User: The target is UPF0102 protein HMPREF1222_00687 from Treponema.

Target sequence: MTEERLGPAGEAFAAKWLERNGYSVIARNWRTRTGEIDIIAEKNETLIFFEVKTLPHTAFTDLDIIVGNRKQERICKTAKYFLLTHRKYNKMHIRFDVLVLPFDPRTTEEAEPVHLENAFEDYI

Starting minibinder: PPGSLTLTVNQNSPPAEKAEALRRLREYIEEYARYAEENGGDPKIVARVEALRFLDVLLARFLAQ

Backbone model:
């Protein structure tokens, strides 16, 4: 029997939560050669690139989301590619956020993500 | 059972707002830990408390940057 994967389940939970909270989800799992964006969404003339982090107890010894400059650079490069290929968003404010799910999204329906707004700056 | 945790934080917030976010999280953890005790240490509830304790570490580091 194959275990349901936490990553895809967390992204699905987050996308549903975002839609219920006034975001228009534009894309999920958007990939380029430089990387991947978990969720791309729009709210209040702001385009937000989301990373989703699920925290049932796993091998959580490296806090890359918070301190990893290389990961931030890859996310920013990937977001730039999105903007180059989707010109209608060129004039929007851009933000990079993290959604943290401190619960198992496969078995928990009424919990909310913790929202880390503006988790890093586009410093490229 | 404890209510939902609704928590939104910004890395660029003033120190007082960052401290308040951590305080609210820690209060919620205490409430959930009491709930676990009231329910005989139900493994599902205990797992939720453990996930929240990981969140505390993550959030503290995020806000310290």
């Amino acid at each position: 029997m194959t275990e349901e994967r936490l990553g895809p389940a967390g992204e699905a939970f987050a996308a549903k939560w975002l839609e219920r909270n006034g975001y228009s989800v534009i894309a999920r799992n958007w990939r380029t050669r430089t990387g991947e964006i978990d969720i791309i969404a729009e709210k209040n003339e702001t385009l937000i690139f989301f990373e989703v982090k699920t925290l049932p107890h796993t091998a959580f010894t490296d806090l890359d989301i918070i301190v990893g400059n290389r990961k931030q650079e890859r996310i920013c490069k990937t977001a730039k590619y999105f903007l180059l290929t989707h010109r209608k968003y060129n004039k929007m404010h851009i933000r990079f956020d993290v959604l943290v799910l401190p619960f198992d999204p496969r078995t928990t329906e009424e919990a909310e993500p913790v929202h880390l707004e503006n988790a890093f700056e586009d410093y490229i | 059972p404890p209510g939902s945790l609704t928590l939104t934080v910004n890395q660029n917030s003033p120190p007082a707002e960052k401290a308040e976010a951590l305080r609210r999280l820690r209060e919620y953890i205490e409430e959930y830990a009491r709930y676990a005790e009231e329910n005989g240490g139900d493994p599902k509830i205990v797992a939720r408390v453990e996930a929240l304790r990981f969140l505390d570490v993550l959030l503290a580091r995020f806000l310290a940057q």

All structures and binding outcomes discussed here are computed predictions, not measurements.

True or false: L5M with N12S would boost the binder's affinity.

Advisor: False; predicted affinity stays about level, so the starting design remains the baseline. On the binder's strand, Met5 only grazes target Glu112 and Val114, as leucine does. In the following loop, Ser12 trades asparagine's hydrogen bond to target Glu121 for a faint touch on Asn118. Binder Thr6 also loses its bond to target Glu112, which suggests neither bond is essential here.

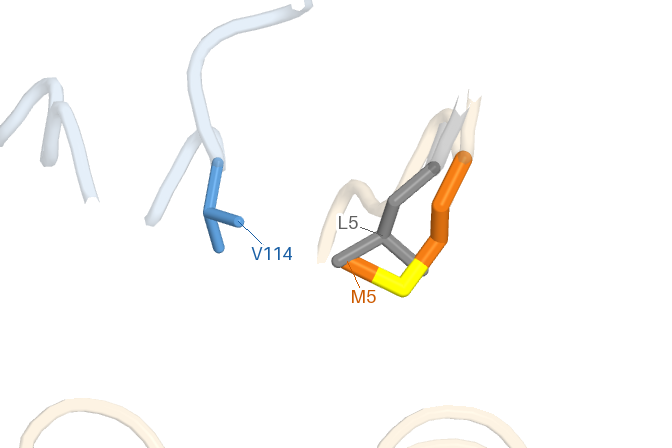
L5M is shown beside target Val114, with the old side chain gray, the new one orange and target residues blue. Each close-up shows one of several predicted models, with close polar atoms joined by dashes; the description keeps to bonds found in a majority of the models.

User: Suppose I introduce L55Y and R61M. What happens to binding?

Advisor: Predicted binding increases, and this variant becomes the baseline. Both substitutions lie in the binder's second helix. Tyr55 keeps leucine's contacts with target Leu55 and Val100 but leaves Pro102, while Met61 rests against target Ile66 where arginine meets Leu63. The binder shifts, its Leu5 gaining contact with target Val114 and a backbone hydrogen bond to His115, although bonds to target Glu110 and Glu112 disappear. The new strand pairing may help, but neither substitution can be credited alone.

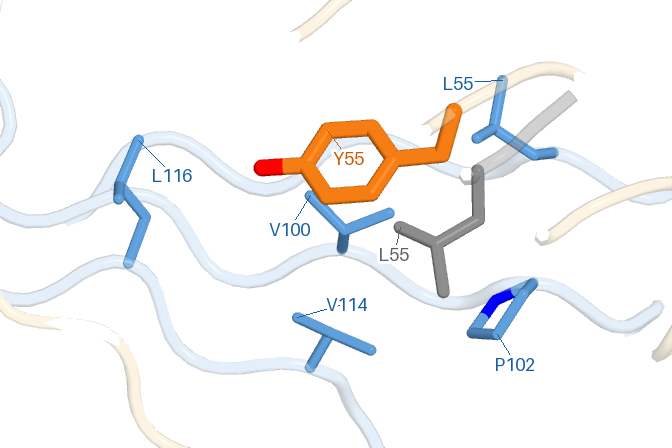
L55Y is shown among target Leu55, Val100, Pro102, Val114 and Leu116.

User: Does Y32I with A51F sacrifice binding strength?

Advisor: Yes, predicted strength falls, and the baseline stays. In the binder's first helix, Ile32 gives up tyrosine's light touch on target Ala111. In the second, Phe51 meets target Leu55 and Pro102 just as alanine does. A few contacts form elsewhere, but binder Gln11 loses its hydrogen bond to target Gln72, and binder Phe54 leaves target Leu55. The ring at 51 may be too bulky for a spot that alanine already reaches.

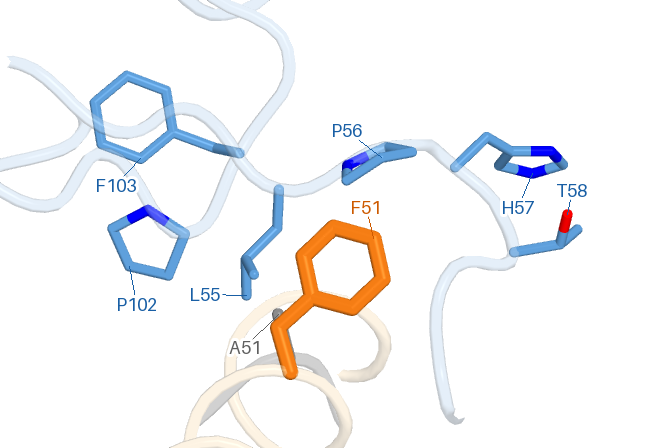
A51F is shown with target Leu55, Pro56, His57, Thr58, Pro102 and Phe103.

User: Does the variant with Q11D and F62W outperform the baseline?

Advisor: No, it is predicted to underperform by a wide margin. In the baseline, binder Gln11 hydrogen-bonds to target Gln72, and binder Phe62 lies against target Ile66. The variant cannot be placed reliably, so its contacts are unknown. Aspartate may be too short to keep the loop's bond, or tryptophan too large at the helix's end.

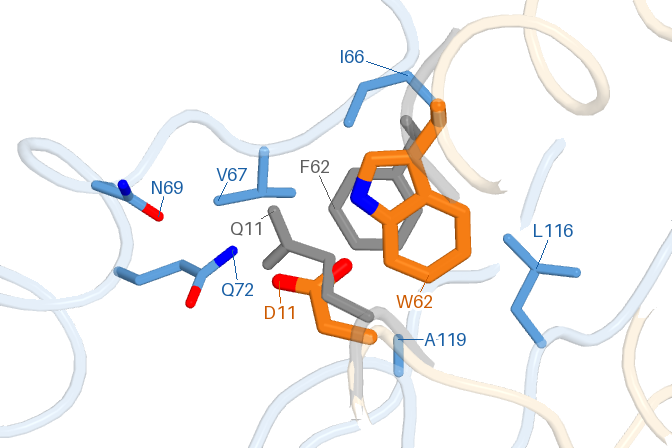
F62W and Q11D are shown with target Ile66, Val67, Asn69, Gln72, Leu116 and Ala119.

User: True or false: L7Y with T8Y would raise affinity.

Advisor: False; computed affinity drops sharply. Binder Leu7 pairs its backbone with target His115 and Glu117, and binder Thr8 both touches and hydrogen-bonds to that glutamate. With two tyrosines, no dependable bound arrangement emerges. Tyrosine generally suits strands, so crowding at this closely paired edge seems a likelier cause than loss of the strand itself.

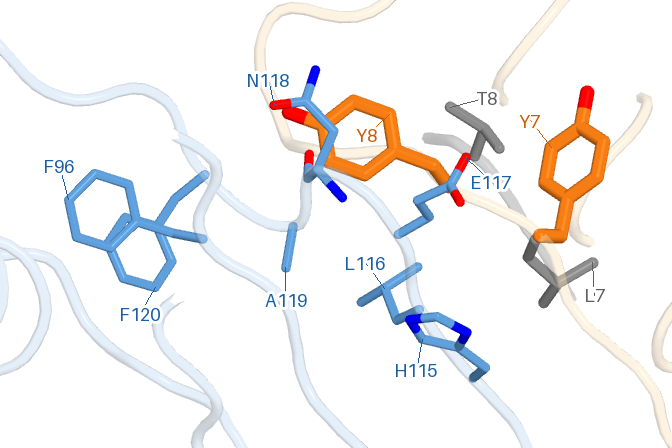
T8Y and L7Y are overlaid on the baseline's pose near target His115, Leu116, Glu117 and Asn118.

User: What happens to binding if I introduce K44S and A51V?

Advisor: Predicted binding decreases steeply. In the second helix, the short Ser44 loses lysine's hydrogen bond to the backbone of target Thr107. Binder Val51 retains alanine's contacts with target Leu55 and Pro102 and adds His57, while binder Leu5 comes off target Val114. The lost bond could matter, as could valine's branched shape, which suits helices less well than alanine.

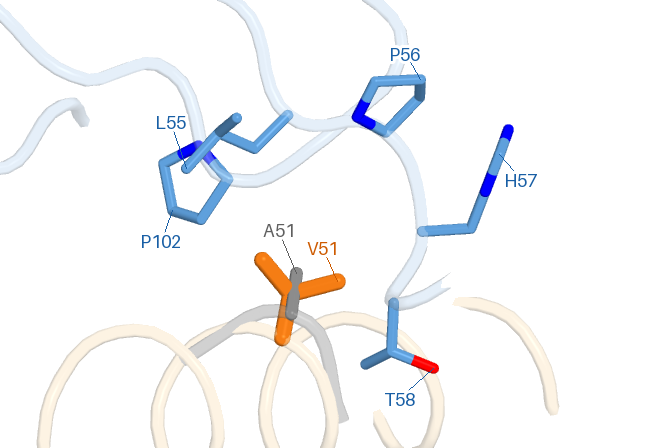
A51V is shown with target Leu55, Pro56, His57, Thr58 and Pro102.

User: Do R48W and E50Y cost binding strength?

Advisor: Yes, modelled binding is weaker. Binder Arg48 lies against target Phe103 and Ala111 and forms a salt bridge with Glu110. Tryptophan keeps the first two contacts and adds target Thr108, but has no charge to pair with the glutamate, which may explain the decline. Binder position 50 makes no lasting contact as either residue, though an indirect effect is possible.

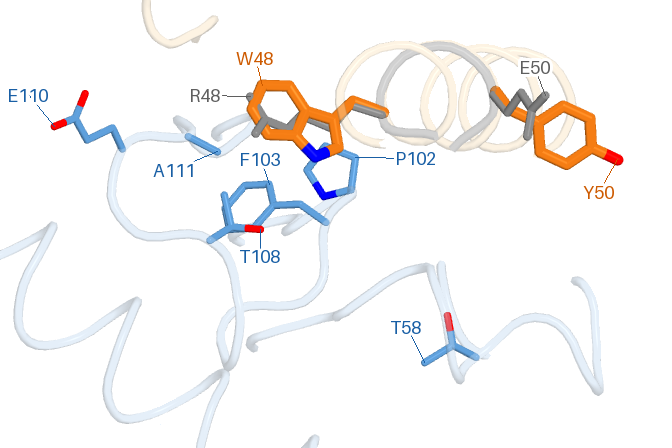
R48W and E50Y are shown with target Thr58, Phe103, Thr108, Glu110 and Ala111.

User: Does the variant with E50W and L52F bind better than the baseline?

Advisor: No, it is expected to bind far worse. Binder position 50 again has no steady partner. Binder Phe52 keeps leucine's contact with target Pro102 and reaches Val114, but binder Ala51 leaves target Leu55, and binder Thr6 leaves target Glu117. The larger ring may wedge the surfaces apart, although replacing the helix's glutamate with tryptophan could also contribute.

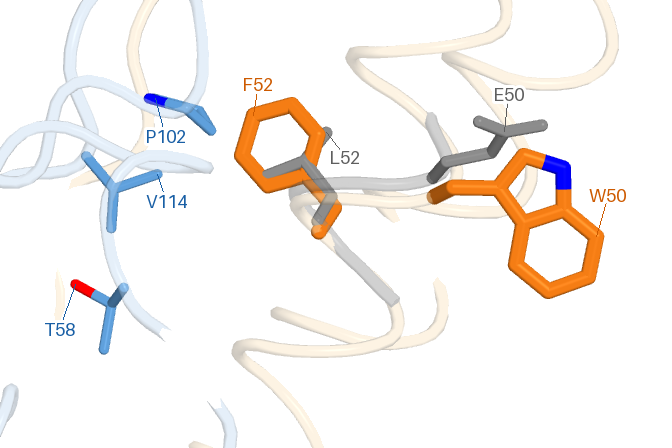
L52F and E50W are shown with target Thr58, Pro102 and Val114.

User: True or false: T8Y with N10L would improve affinity.

Advisor: False; predicted affinity goes far down, with no trustworthy placement for the binder. In the baseline, binder Thr8 bonds to target Glu117, while binder Asn10 bonds to the backbone of target Asn118 and touches Ala119. Leucine's side chain cannot form such a hydrogen bond. Both variants containing T8Y fare badly, which casts suspicion on it without isolating its effect.

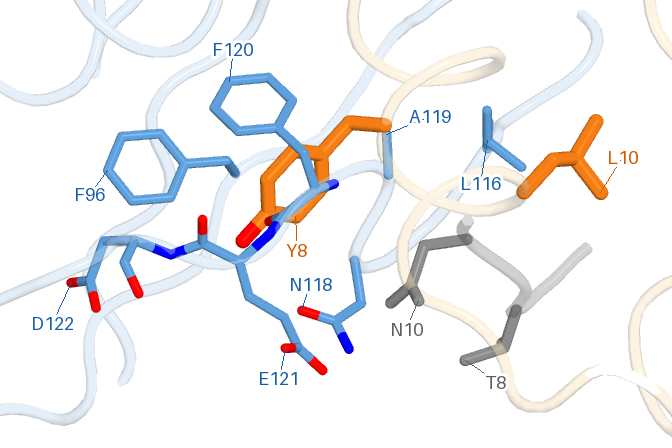
T8Y and N10L are overlaid on the baseline's pose near target Leu116, Asn118, Ala119, Phe120 and Glu121.

User: Say I introduce F54D and Y55L. How does binding respond?

Advisor: Predicted binding increases, making this the new baseline. Binder Phe54 lies against target Leu55 and Phe60, whereas Asp54 only brushes Pro56. The restored binder Leu55 keeps tyrosine's contacts with target Leu55 and Val100 and adds Val114, and binder Leu7 gains target Leu116. A snugger fit on this nonpolar patch may outweigh the lost aromatic contacts, but the two substitutions' effects cannot be separated.

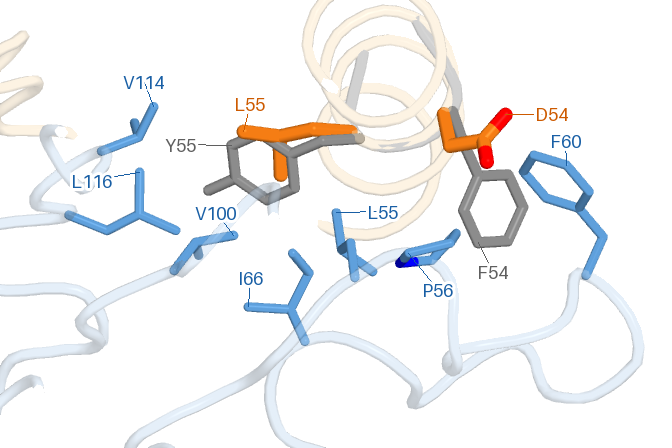
Y55L and F54D are shown with target Leu55, Pro56, Phe60, Val100, Val114 and Leu116.

User: Does V9Y with F62I sacrifice binding strength?

Advisor: Yes, the predicted loss is large. Binder Val9 only skims target Glu117, Asn118 and Ala119, and Tyr9 gains a backbone bond to that glutamate. However, binder Ile62 holds only target Ile66, where phenylalanine also reaches Val67. Binder Thr8 loses its bond to target Glu117, and binder Leu5 and Leu55 each lose a nonpolar contact, suggesting that both strand and helix sit less well.

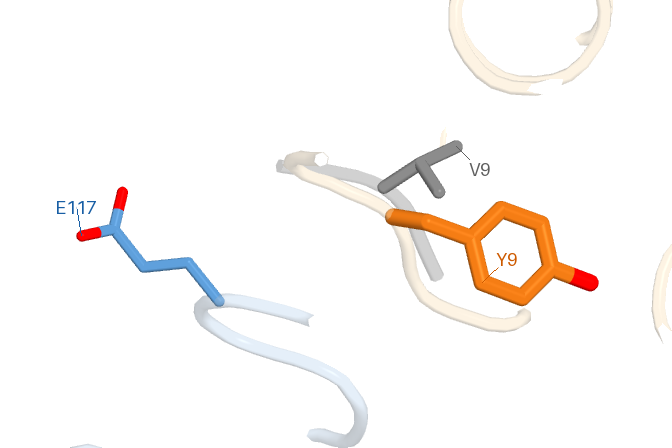
V9Y is shown beside target Glu117.

User: Does the variant with T8N and D54I outperform the baseline?

Advisor: No, they are predicted to perform alike, so the baseline is kept. Binder Asn8, small and neutral like threonine, preserves both the contact and the hydrogen bond with target Glu117. Binder Ile54 settles against target Phe60 in place of aspartate's glancing touch on Pro56, with no evident net benefit.

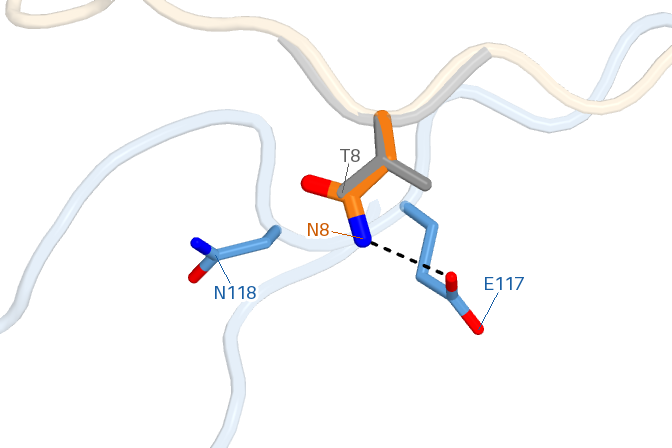
T8N is shown with target Glu117 and Asn118.

User: True or false: T8D with D54R would boost affinity.

Advisor: False; computed affinity falls a long way. Binder Asp8 still touches target Glu117, but threonine's hydrogen bond gives way to two negative charges close together. Binder Arg54 bonds to the backbone of target Thr58 instead of grazing Pro56, and binder Leu55 parts from target Leu55. Since the asparagine variant holds level, repulsion at position 8 is a plausible cause, though arginine may share the blame.

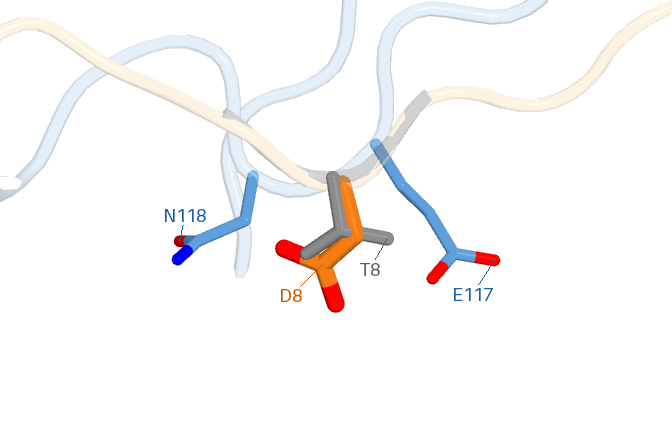
T8D is shown with target Glu117 and Asn118.

User: If I introduce K44R and L55D, what happens to binding?

Advisor: Predicted binding decreases greatly, and the complex has no reliable arrangement. In the baseline, binder Lys44 bonds to the backbone of target Thr107, and binder Leu55 nestles among target Leu55, Val100 and Val114. Arginine conserves lysine's charge, so the likelier problem is aspartate, whose charge would be costly to bury among nonpolar side chains.

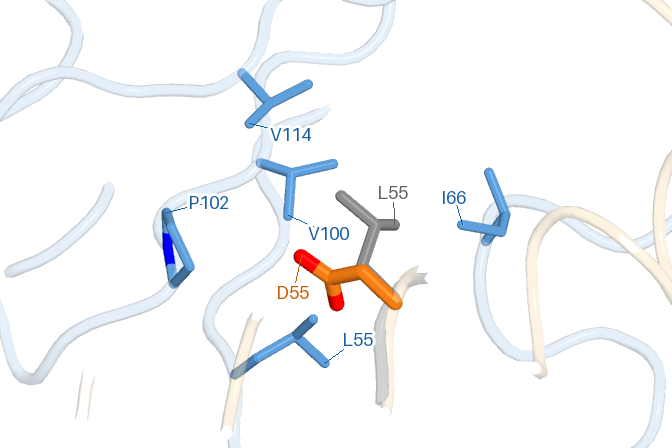
L55D is overlaid on the baseline's pose among target Leu55, Ile66, Val100, Pro102 and Val114.

User: Do L55F and L58H give up binding strength?

Advisor: No, predicted strength is roughly preserved, and the baseline stays. Binder Phe55 keeps target Val100 and Val114 and exchanges target Leu55 for Ile66 and Leu116. Binder His58 retains leucine's contact with target Ile65, loses Ile66 and hydrogen-bonds to the backbone of Asp62. The patch appears to accept another large nonpolar residue at 55, and the gains and losses may cancel.

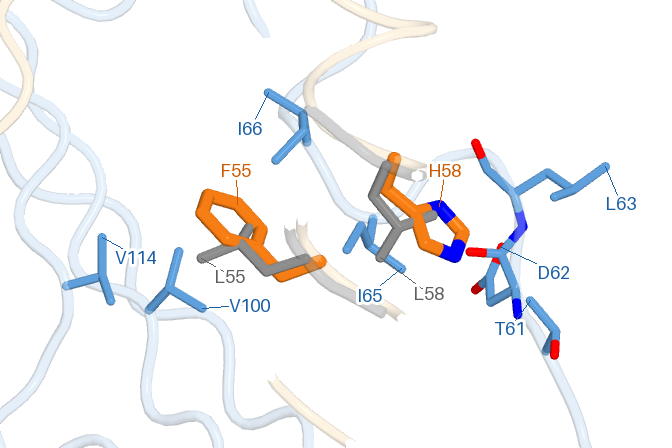
L55F and L58H are shown with target Asp62, Ile65, Ile66, Val100 and Val114.

User: Does the variant with T6H and Q11H beat the baseline at binding?

Advisor: No, it underperforms in the predictions. Binder Thr6 lies against target His115 and Glu117, whereas His6 touches and bonds to Glu112. Binder His11 swaps glutamine's bond to target Gln72 for one to the backbone of Asn118. The binder shifts, so its Val9 pairs with target His115 and its Leu5 lets go. This resembles the starting design's strand alignment, which may be less favorable.

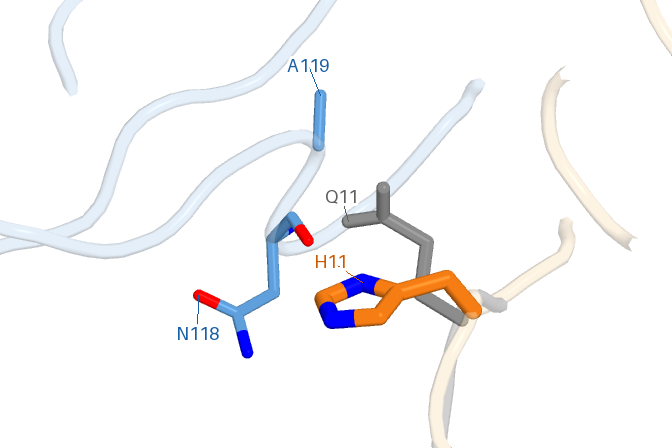
Q11H is shown near target Asn118 and Ala119, with the old binder overlaid on the new pose.

User: Which design comes out best overall?

Advisor: The baseline formed by F54D and Y55L does, with predicted binding far better than the start's. Because position 55 returns to leucine, its net substitutions are F54D and R61M.

Final sequence: PPGSLTLTVNQNSPPAEKAEALRRLREYIEEYARYAEENGGDPKIVARVEALRDLDVLLAMFLAQ

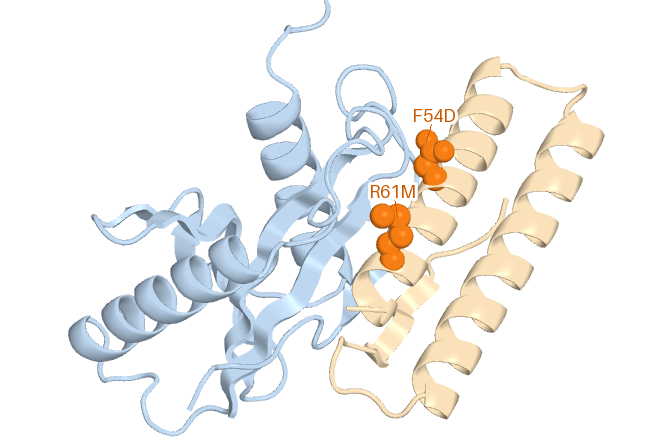
The final complex is shown with the target pale blue, the binder pale orange and side chains that differ from the start as orange spheres.

User: What does this target want from a binder?

Advisor: The predictions favor a strand and a helix working together, though paired substitutions make each position's preference an inference. Binder Leu5 and Leu7 pair their backbones with the target strand at His115 and Glu117 while their side chains cover Val114 and Leu116. Threonine suits binder position 6, and a small, neutral hydrogen-bonding residue suits 8. In the loop, the amides of binder Asn10, Gln11 and Asn12 suit a polar surface, with bonds to target Asn118, Gln72 and Glu121.

On the binder's helix, the predictions favor Lys44 reaching target Thr107, Arg48 against target Phe103, and a small Ala51 with Leu52 beside target Pro102. Position 55 calls for a nonpolar side chain such as leucine or phenylalanine, while binder Leu58 and Phe62 cover target Ile65, Ile66 and Val67. Binder position 54 accepts aspartate or isoleucine, and Met61 is present in both improved designs.

The predictions argue against negative charge at binder positions 8 and 55, tyrosines at 7 to 9, extra bulk at 51 and 52, and replacing Phe62 with tryptophan or isoleucine.